# Nanobody edits against a Sphingomonas RNase H type-1 domain-containing protein

The target is an RNase H type-1 domain-containing protein from Sphingomonas.

Target sequence: MKVFFDGGCRPAGMEWAVVIAGRAQFGDDLGPGTSMAAEWLALLAAIRLADAQGIDDPLFLGDAAAVIQQATGKVRCPSACRPYFEALPRPGSSLRIRYLRRTQNLAGIALDARRL

Starting nanobody sequence: AVQLQASGGGFVQPGGSLRLSCAASGFTFVILNMGWFRQAPGKEREFVSYIDGLLGTTYYADSVKGRFTISRDNSKNTVYLQMNSLRAEDTATYYCAKGDPYSRLTSPSEVDYWGQGTQVTVSS

All structures here are modelled, and every effect on binding is predicted from them rather than measured.

## Y to R at position 102

The first variant changes Y to R at position 102, in the nanobody's CDR3, and computed binding stays about level. The baseline, meaning the best design so far, remains the starting sequence.

Binder Y102 lies against target A87, L88 and P89 and hydrogen bonds to the A87 backbone. Arginine keeps only the P89 contact and brings its positive charge near target R90. Binder N33 also loses its hydrogen bond to target R48. The contacts do not explain why these losses cost so little.

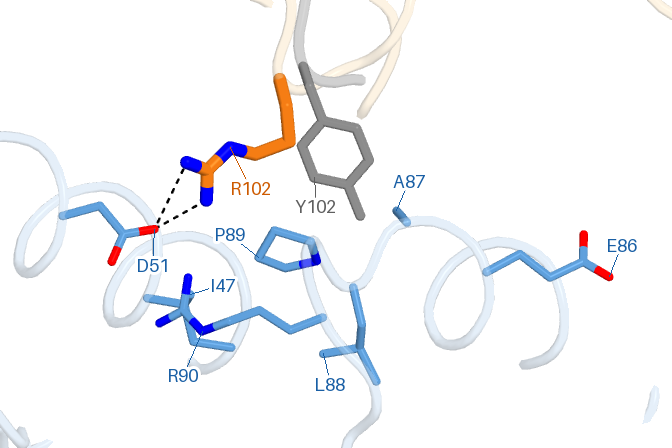
Y to R at position 102, with the old side chain in gray, the new one in orange and target residues, including A87, P89 and R90, in blue. Here and below, any dashes link polar atoms that lie close in one sampled model; the text goes by what most predictions agree on, which may be fewer bonds.

## I to D at position 31

Changing I to D at position 31, in CDR1, sends computed binding sharply down, so isoleucine stays.

Binder I31 rests on P83 and Y84 in a target helix, whereas aspartate finds no stable partner. The nanobody shifts: its F29 meets target P83, its V30 leaves target L30, and its N33 loses the hydrogen bond to target R48. A charged group is probably a poor match for these rings, since it would shed water without gaining a countercharge.

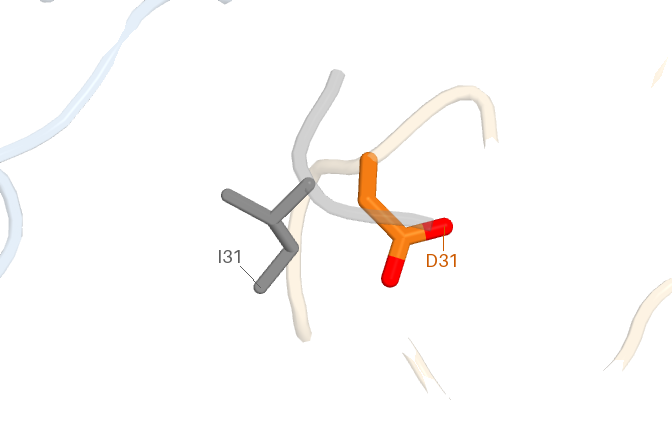
I to D at position 31, with the old binder laid onto the new pose and no target residue near enough to draw.

## L to I at position 55

Computed binding goes down with L to I at position 55, in CDR2, and the edit is dropped.

Both side chains contact target W16, A45, R48 and L49, where a strand meets a helix, and binder L54 even gains contact with R48. The contacts alone therefore do not explain the decline. Isoleucine branches closer to the backbone than leucine and may fit the same surface less comfortably.

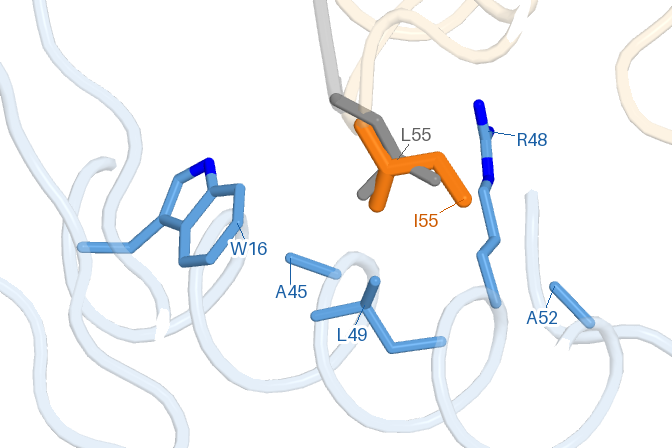
L to I at position 55, beside target W16, A45, R48 and L49.

## L to E at position 55

With L to E at position 55, computed binding also falls, leaving the baseline unchanged.

Glutamate still touches target W16 and forms a salt bridge with target R48, but gives up leucine's packing against A45, R48 and L49. The hydrogen bonds from binder N33 to target R48 and from binder Y102 to target A87 disappear too. The new charge pair apparently cannot repay these losses.

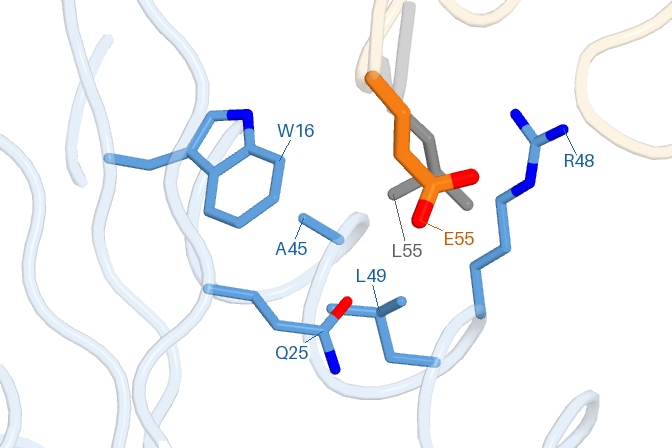
L to E at position 55, with target W16, Q25, A45, R48 and L49.

## V to S at position 30

This variant changes V to S at position 30, in CDR1, and computed binding goes down. Valine is retained.

Binder V30 nestles against target L30 and L41, which the smaller, polar serine only grazes. The hydrogen bond between binder N33 and target R48 is also lost, while binder L54 gains contact with R48. The target leucines seem to favor a nonpolar partner of about valine's size.

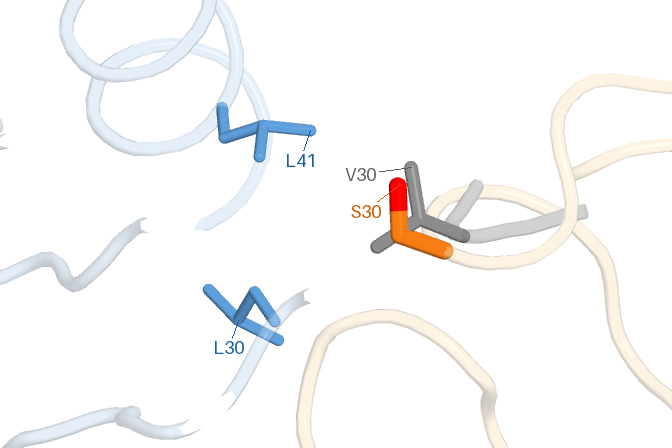
V to S at position 30, next to target L30 and L41.

## D to Y at position 52

The CDR2 edit D to Y at position 52 lowers computed binding and is not kept.

Binder D52 lies against target R48 and forms a salt bridge with it. Tyrosine makes no lasting target contact, and the nanobody moves. Binder N33 and the P101 backbone lose their hydrogen bonds to target R48, as does the binder L54 backbone to target W16. Both the missing charge and the added bulk may contribute.

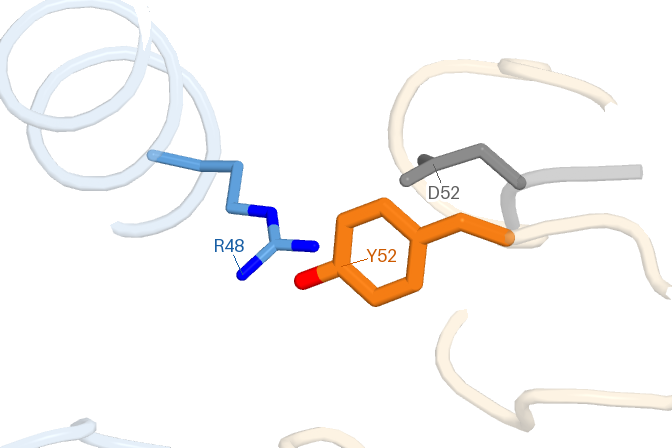
D to Y at position 52, shown with target R48.

## L to A at position 32

Computed binding goes up with L to A at position 32, in CDR1, and this variant becomes the baseline.

Neither leucine nor alanine makes stable contact with the target here. Elsewhere, binder T28 gains contact with target Y84, and binder N33 loses its hydrogen bond to target R48. The benefit is presumably indirect: a smaller side chain may let CDR1 settle differently against the target.

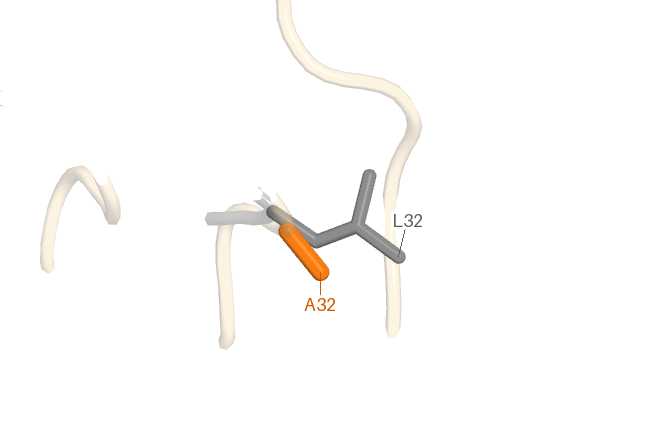
L to A at position 32, with no target residue close enough to show.

## L to R at position 54

On the baseline that now carries A32, L to R at position 54 drives computed binding far down. The edit is discarded.

Binder L54, in CDR2, sits against target L41 and L44, and its backbone hydrogen bonds to target W16. Arginine retains only the L44 contact and comes close to the positive charge of target R48. Lost contacts and charge repulsion are both likely causes.

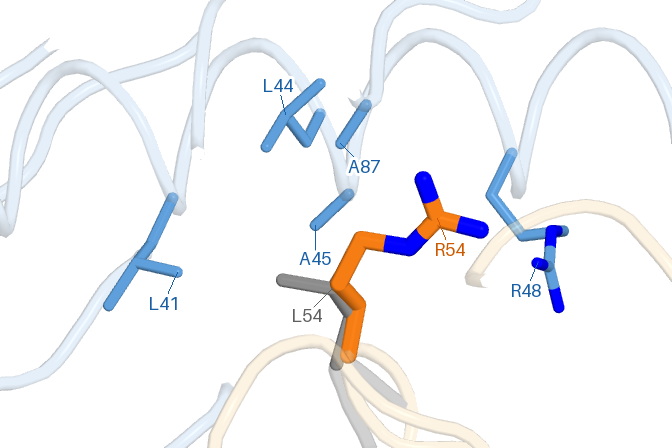
L to R at position 54, among target L41, L44, A45 and R48.

## L to V at position 55

Changing L to V at position 55 brings computed binding down, so leucine remains.

Valine reaches the same target residues as leucine: W16, A45, R48 and L49. No lost partner accounts for the result. Like isoleucine, valine branches next to the backbone, and it is also smaller, which suggests that this site is sensitive to shape as well as hydrophobicity.

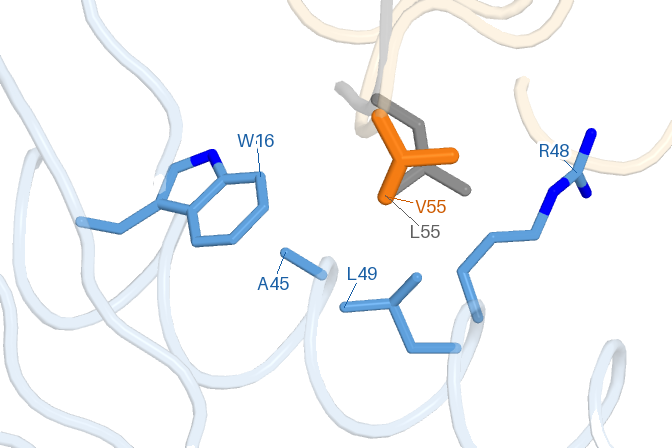
L to V at position 55, beside target W16, A45, R48 and L49.

## T to Y at position 28

Computed binding is essentially unchanged by T to Y at position 28, in CDR1, and the baseline keeps threonine.

Both residues lie against target P83 and Y84, and tyrosine adds a hydrogen bond to the backbone of target A80. That bond may do little more than replace one with water, which would leave no clear net benefit.

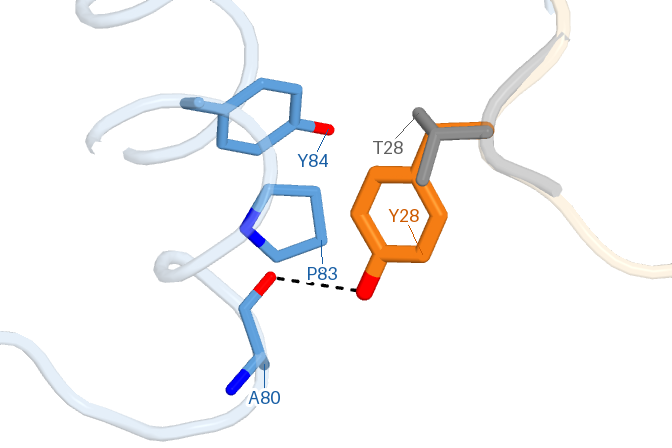
T to Y at position 28, with target A80, P83 and Y84.

## G to M at position 53

With G to M at position 53, in CDR2, computed binding holds roughly steady. The edit is not carried forward.

Methionine, like glycine, only brushes target L30, but its neighbors rearrange. Binder L54 gains contact with target A45 and R48, and the binder's I31 backbone replaces its P101 backbone in hydrogen bonding to R48. Meanwhile, binder T28 leaves target Y84 and binder I31 leaves target P83. These gains and losses may roughly cancel.

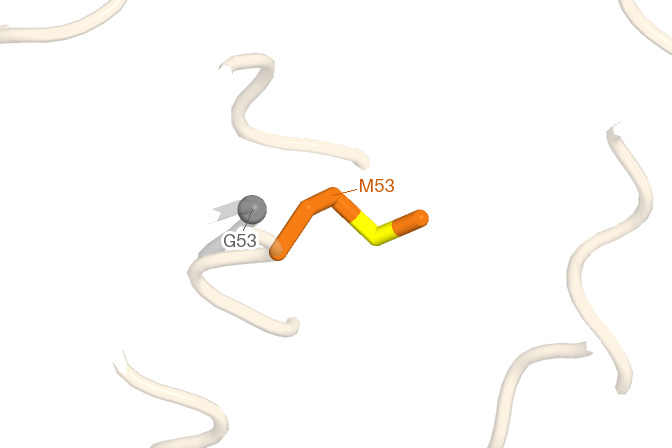
G to M at position 53, with no target residue within drawing range.

## L to D at position 55

The variant with L to D at position 55 has lower computed binding and is set aside.

Where leucine covers target W16, A45, R48 and L49, aspartate makes only a glancing contact with W16. A new hydrogen bond from binder Y102 to the backbone of target L44 does not rescue the variant. A short, charged side chain probably leaves this largely nonpolar patch poorly covered.

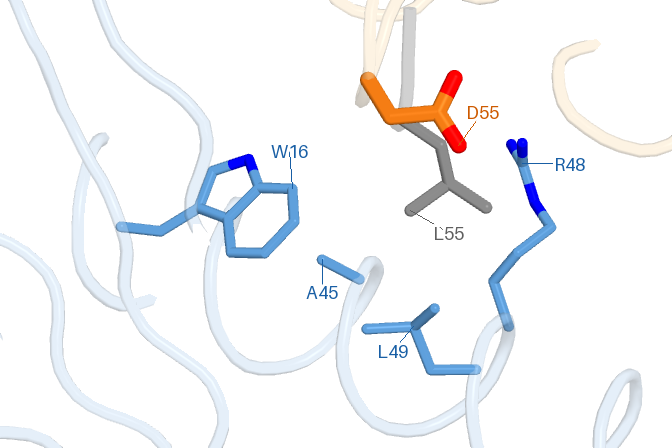
L to D at position 55, shown with target W16, A45, R48 and L49.

## V to Y at position 30

Computed binding drops steeply with V to Y at position 30, and the baseline stands.

Tyrosine keeps valine's contact with target L41, reaches target M14 and Y84, and hydrogen bonds to Y84. However, it loses target L30, and binder I31 comes away from target P83. The ring may be too large for the place valine occupies, making its new contacts at the expense of the surrounding fit.

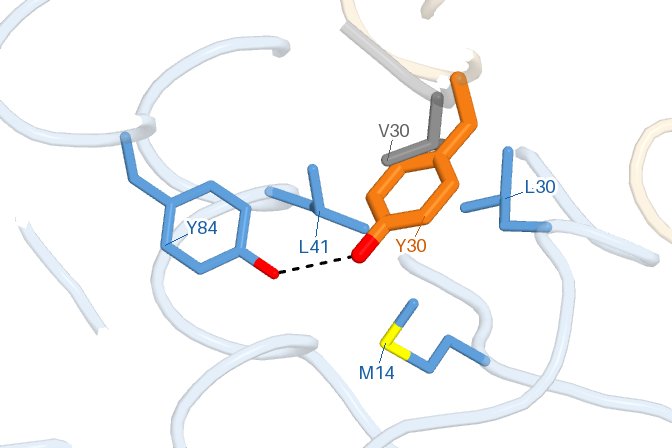
V to Y at position 30, among target M14, L30, L41 and Y84.

## V to F at position 30

Changing V to F at position 30 likewise takes computed binding far down, so valine stays.

Phenylalanine contacts target M14 and L41 in place of L30 and L41. Binder N74, in the framework, also loses contact with target L30, and the binder L54 backbone loses its hydrogen bond to target W16. Since the ring fares badly with or without a hydroxyl, bulk is the likelier problem.

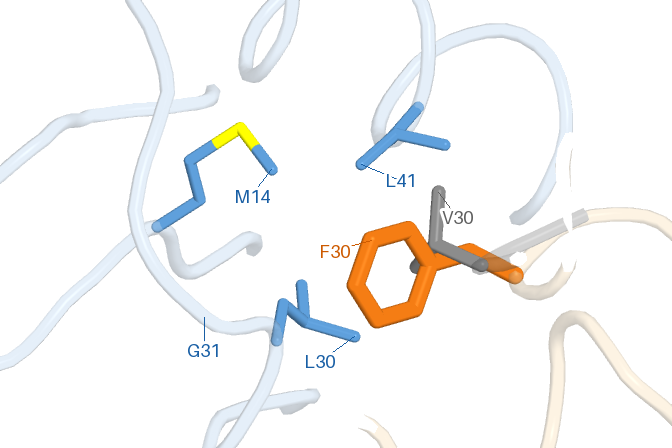
V to F at position 30, with target M14, L30, G31 and L41.

## Y to F at position 102

The edit Y to F at position 102 raises computed binding, and F102 joins A32 in the baseline.

Before the edit, binder Y102 touches target P89 and hydrogen bonds to the backbone of target A87. Phenylalanine cannot make that bond, but it settles against target L44, I47, R48, A87 and P89. Removing the hydroxyl appears to let the ring sit more fully in this mostly hydrophobic site.

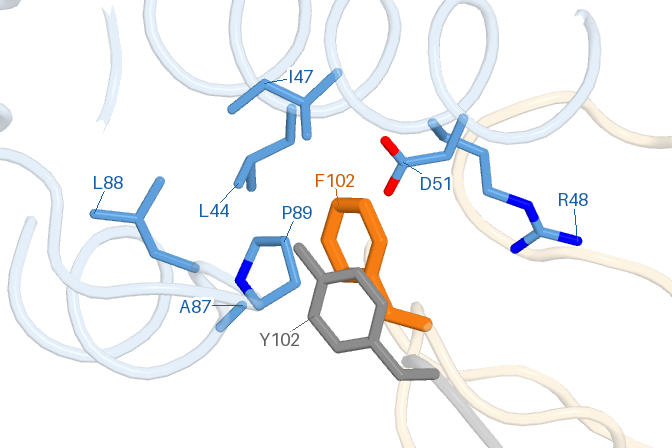
Y to F at position 102, among target L44, I47, R48, A87 and P89.

## F to I at position 102

Against the new baseline, F to I at position 102 moves computed binding down. Phenylalanine is kept.

Isoleucine holds on to target P89 but loses L44, I47, R48 and A87, although binder P101 picks up the A87 contact. Being nonpolar seems insufficient here, as isoleucine lacks the ring's reach and broad face.

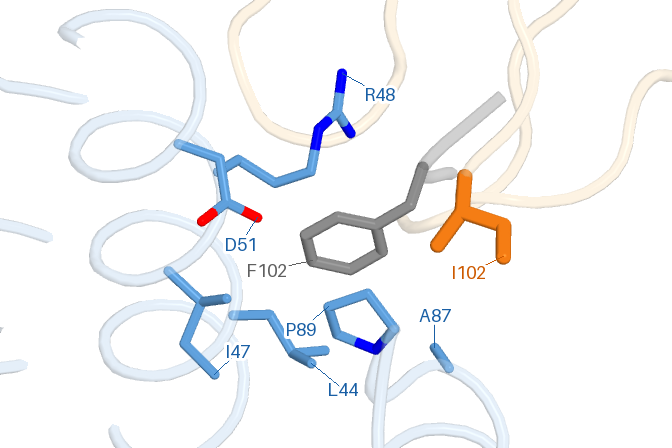
F to I at position 102, shown with target L44, I47, R48, A87 and P89.

## G to M at position 53, with F102 present

When G to M at position 53 is made on the baseline containing F102, computed binding goes down, and glycine remains.

Methionine again only skims target L30. The binder I31 backbone gains a hydrogen bond to target R48, and binder D52 and L54 gain packing against target R48 and L41, respectively. But binder T28 leaves target Y84, and binder F102 loses target L44. Disturbing the phenylalanine's fit may be why a previously neutral edit now carries a cost.

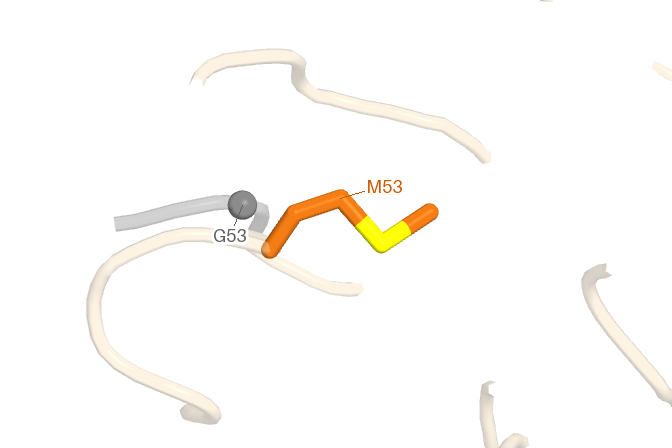
G to M at position 53, with no target residue near enough to appear.

## N to W at position 33

Computed binding declines with N to W at position 33, in CDR1, and the edit is dropped.

Both side chains make only marginal contact with target R48. Elsewhere, binder L54 gains target L41 and R48, and binder P101 gains target A87. In exchange, binder F102 loses target L44 and I47, and binder T28 loses target Y84. Tryptophan's bulk probably unsettles useful packing nearby while adding little of its own.

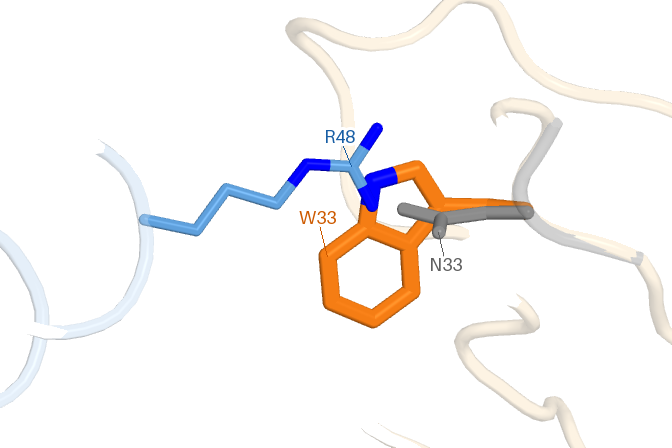
N to W at position 33, beside target R48.

## D to E at position 52

With D to E at position 52, computed binding goes up, and the edit enters the baseline.

Either acid forms a salt bridge with target R48. The variant loses the backbone hydrogen bonds from binder L54 to target W16 and from binder P101 to target R48, so the contacts do not explain the gain. Glutamate's extra methylene may allow a more relaxed salt bridge.

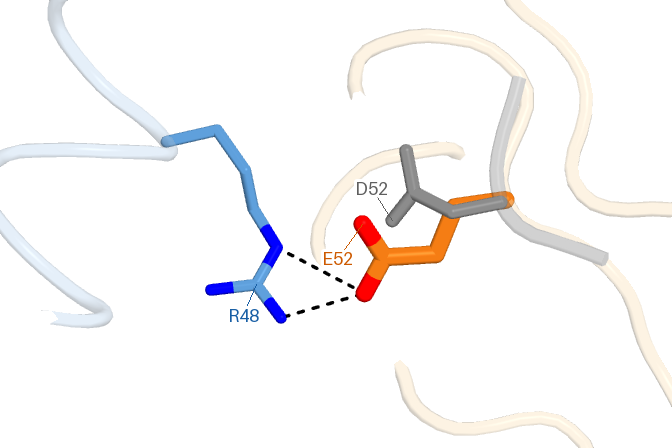
D to E at position 52, shown with target R48.

## The combined edits at positions 32, 52 and 102

The best design overall carries L to A at position 32, D to E at position 52 and Y to F at position 102. Its computed binding is far above that of the starting nanobody, and its interface is predicted with confidence.

Final sequence: AVQLQASGGGFVQPGGSLRLSCAASGFTFVIANMGWFRQAPGKEREFVSYIEGLLGTTYYADSVKGRFTISRDNSKNTVYLQMNSLRAEDTATYYCAKGDPFSRLTSPSEVDYWGQGTQVTVSS

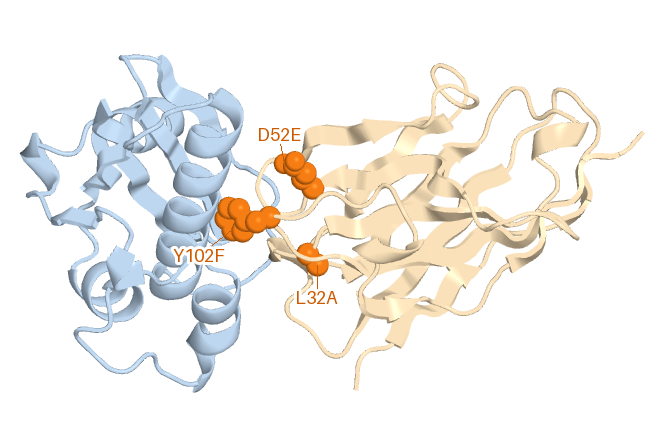
The whole final complex, with the target in pale blue, the binder in pale orange and side chains that differ from the start as orange spheres.

## What the predictions favor against this target

The predictions favor closely fitted hydrophobic side chains alongside a salt bridge to target R48. Binder position 52 supplies the acid, with glutamate preferred to aspartate. Position 102 does best with phenylalanine, which spans target L44, I47, R48, A87 and P89. Position 55 favors leucine against target W16, A45, R48 and L49, and even isoleucine and valine fall short there. Leucine also suits position 54, against target L44.

In CDR1, the predictions favor a compact valine at position 30 against target L30 and L41, a nonpolar isoleucine at position 31 against target Y84, and alanine over leucine at position 32, which has no stable target contact. Position 28, also against target Y84, accepts threonine or tyrosine. Binder N74 touches target L30 and hydrogen bonds to the backbone of target D29, but no variant tests its importance.

For predicted binding, the choices to avoid in the binder are acids at positions 31 and 55, arginine at 54, serine or aromatic rings at 30, tyrosine at 52 and isoleucine at 102. With F102 in place, added bulk at 33 or 53 is also disfavored. A new hydrogen bond or salt bridge is generally a poor trade in these models when it displaces well-fitted nonpolar packing.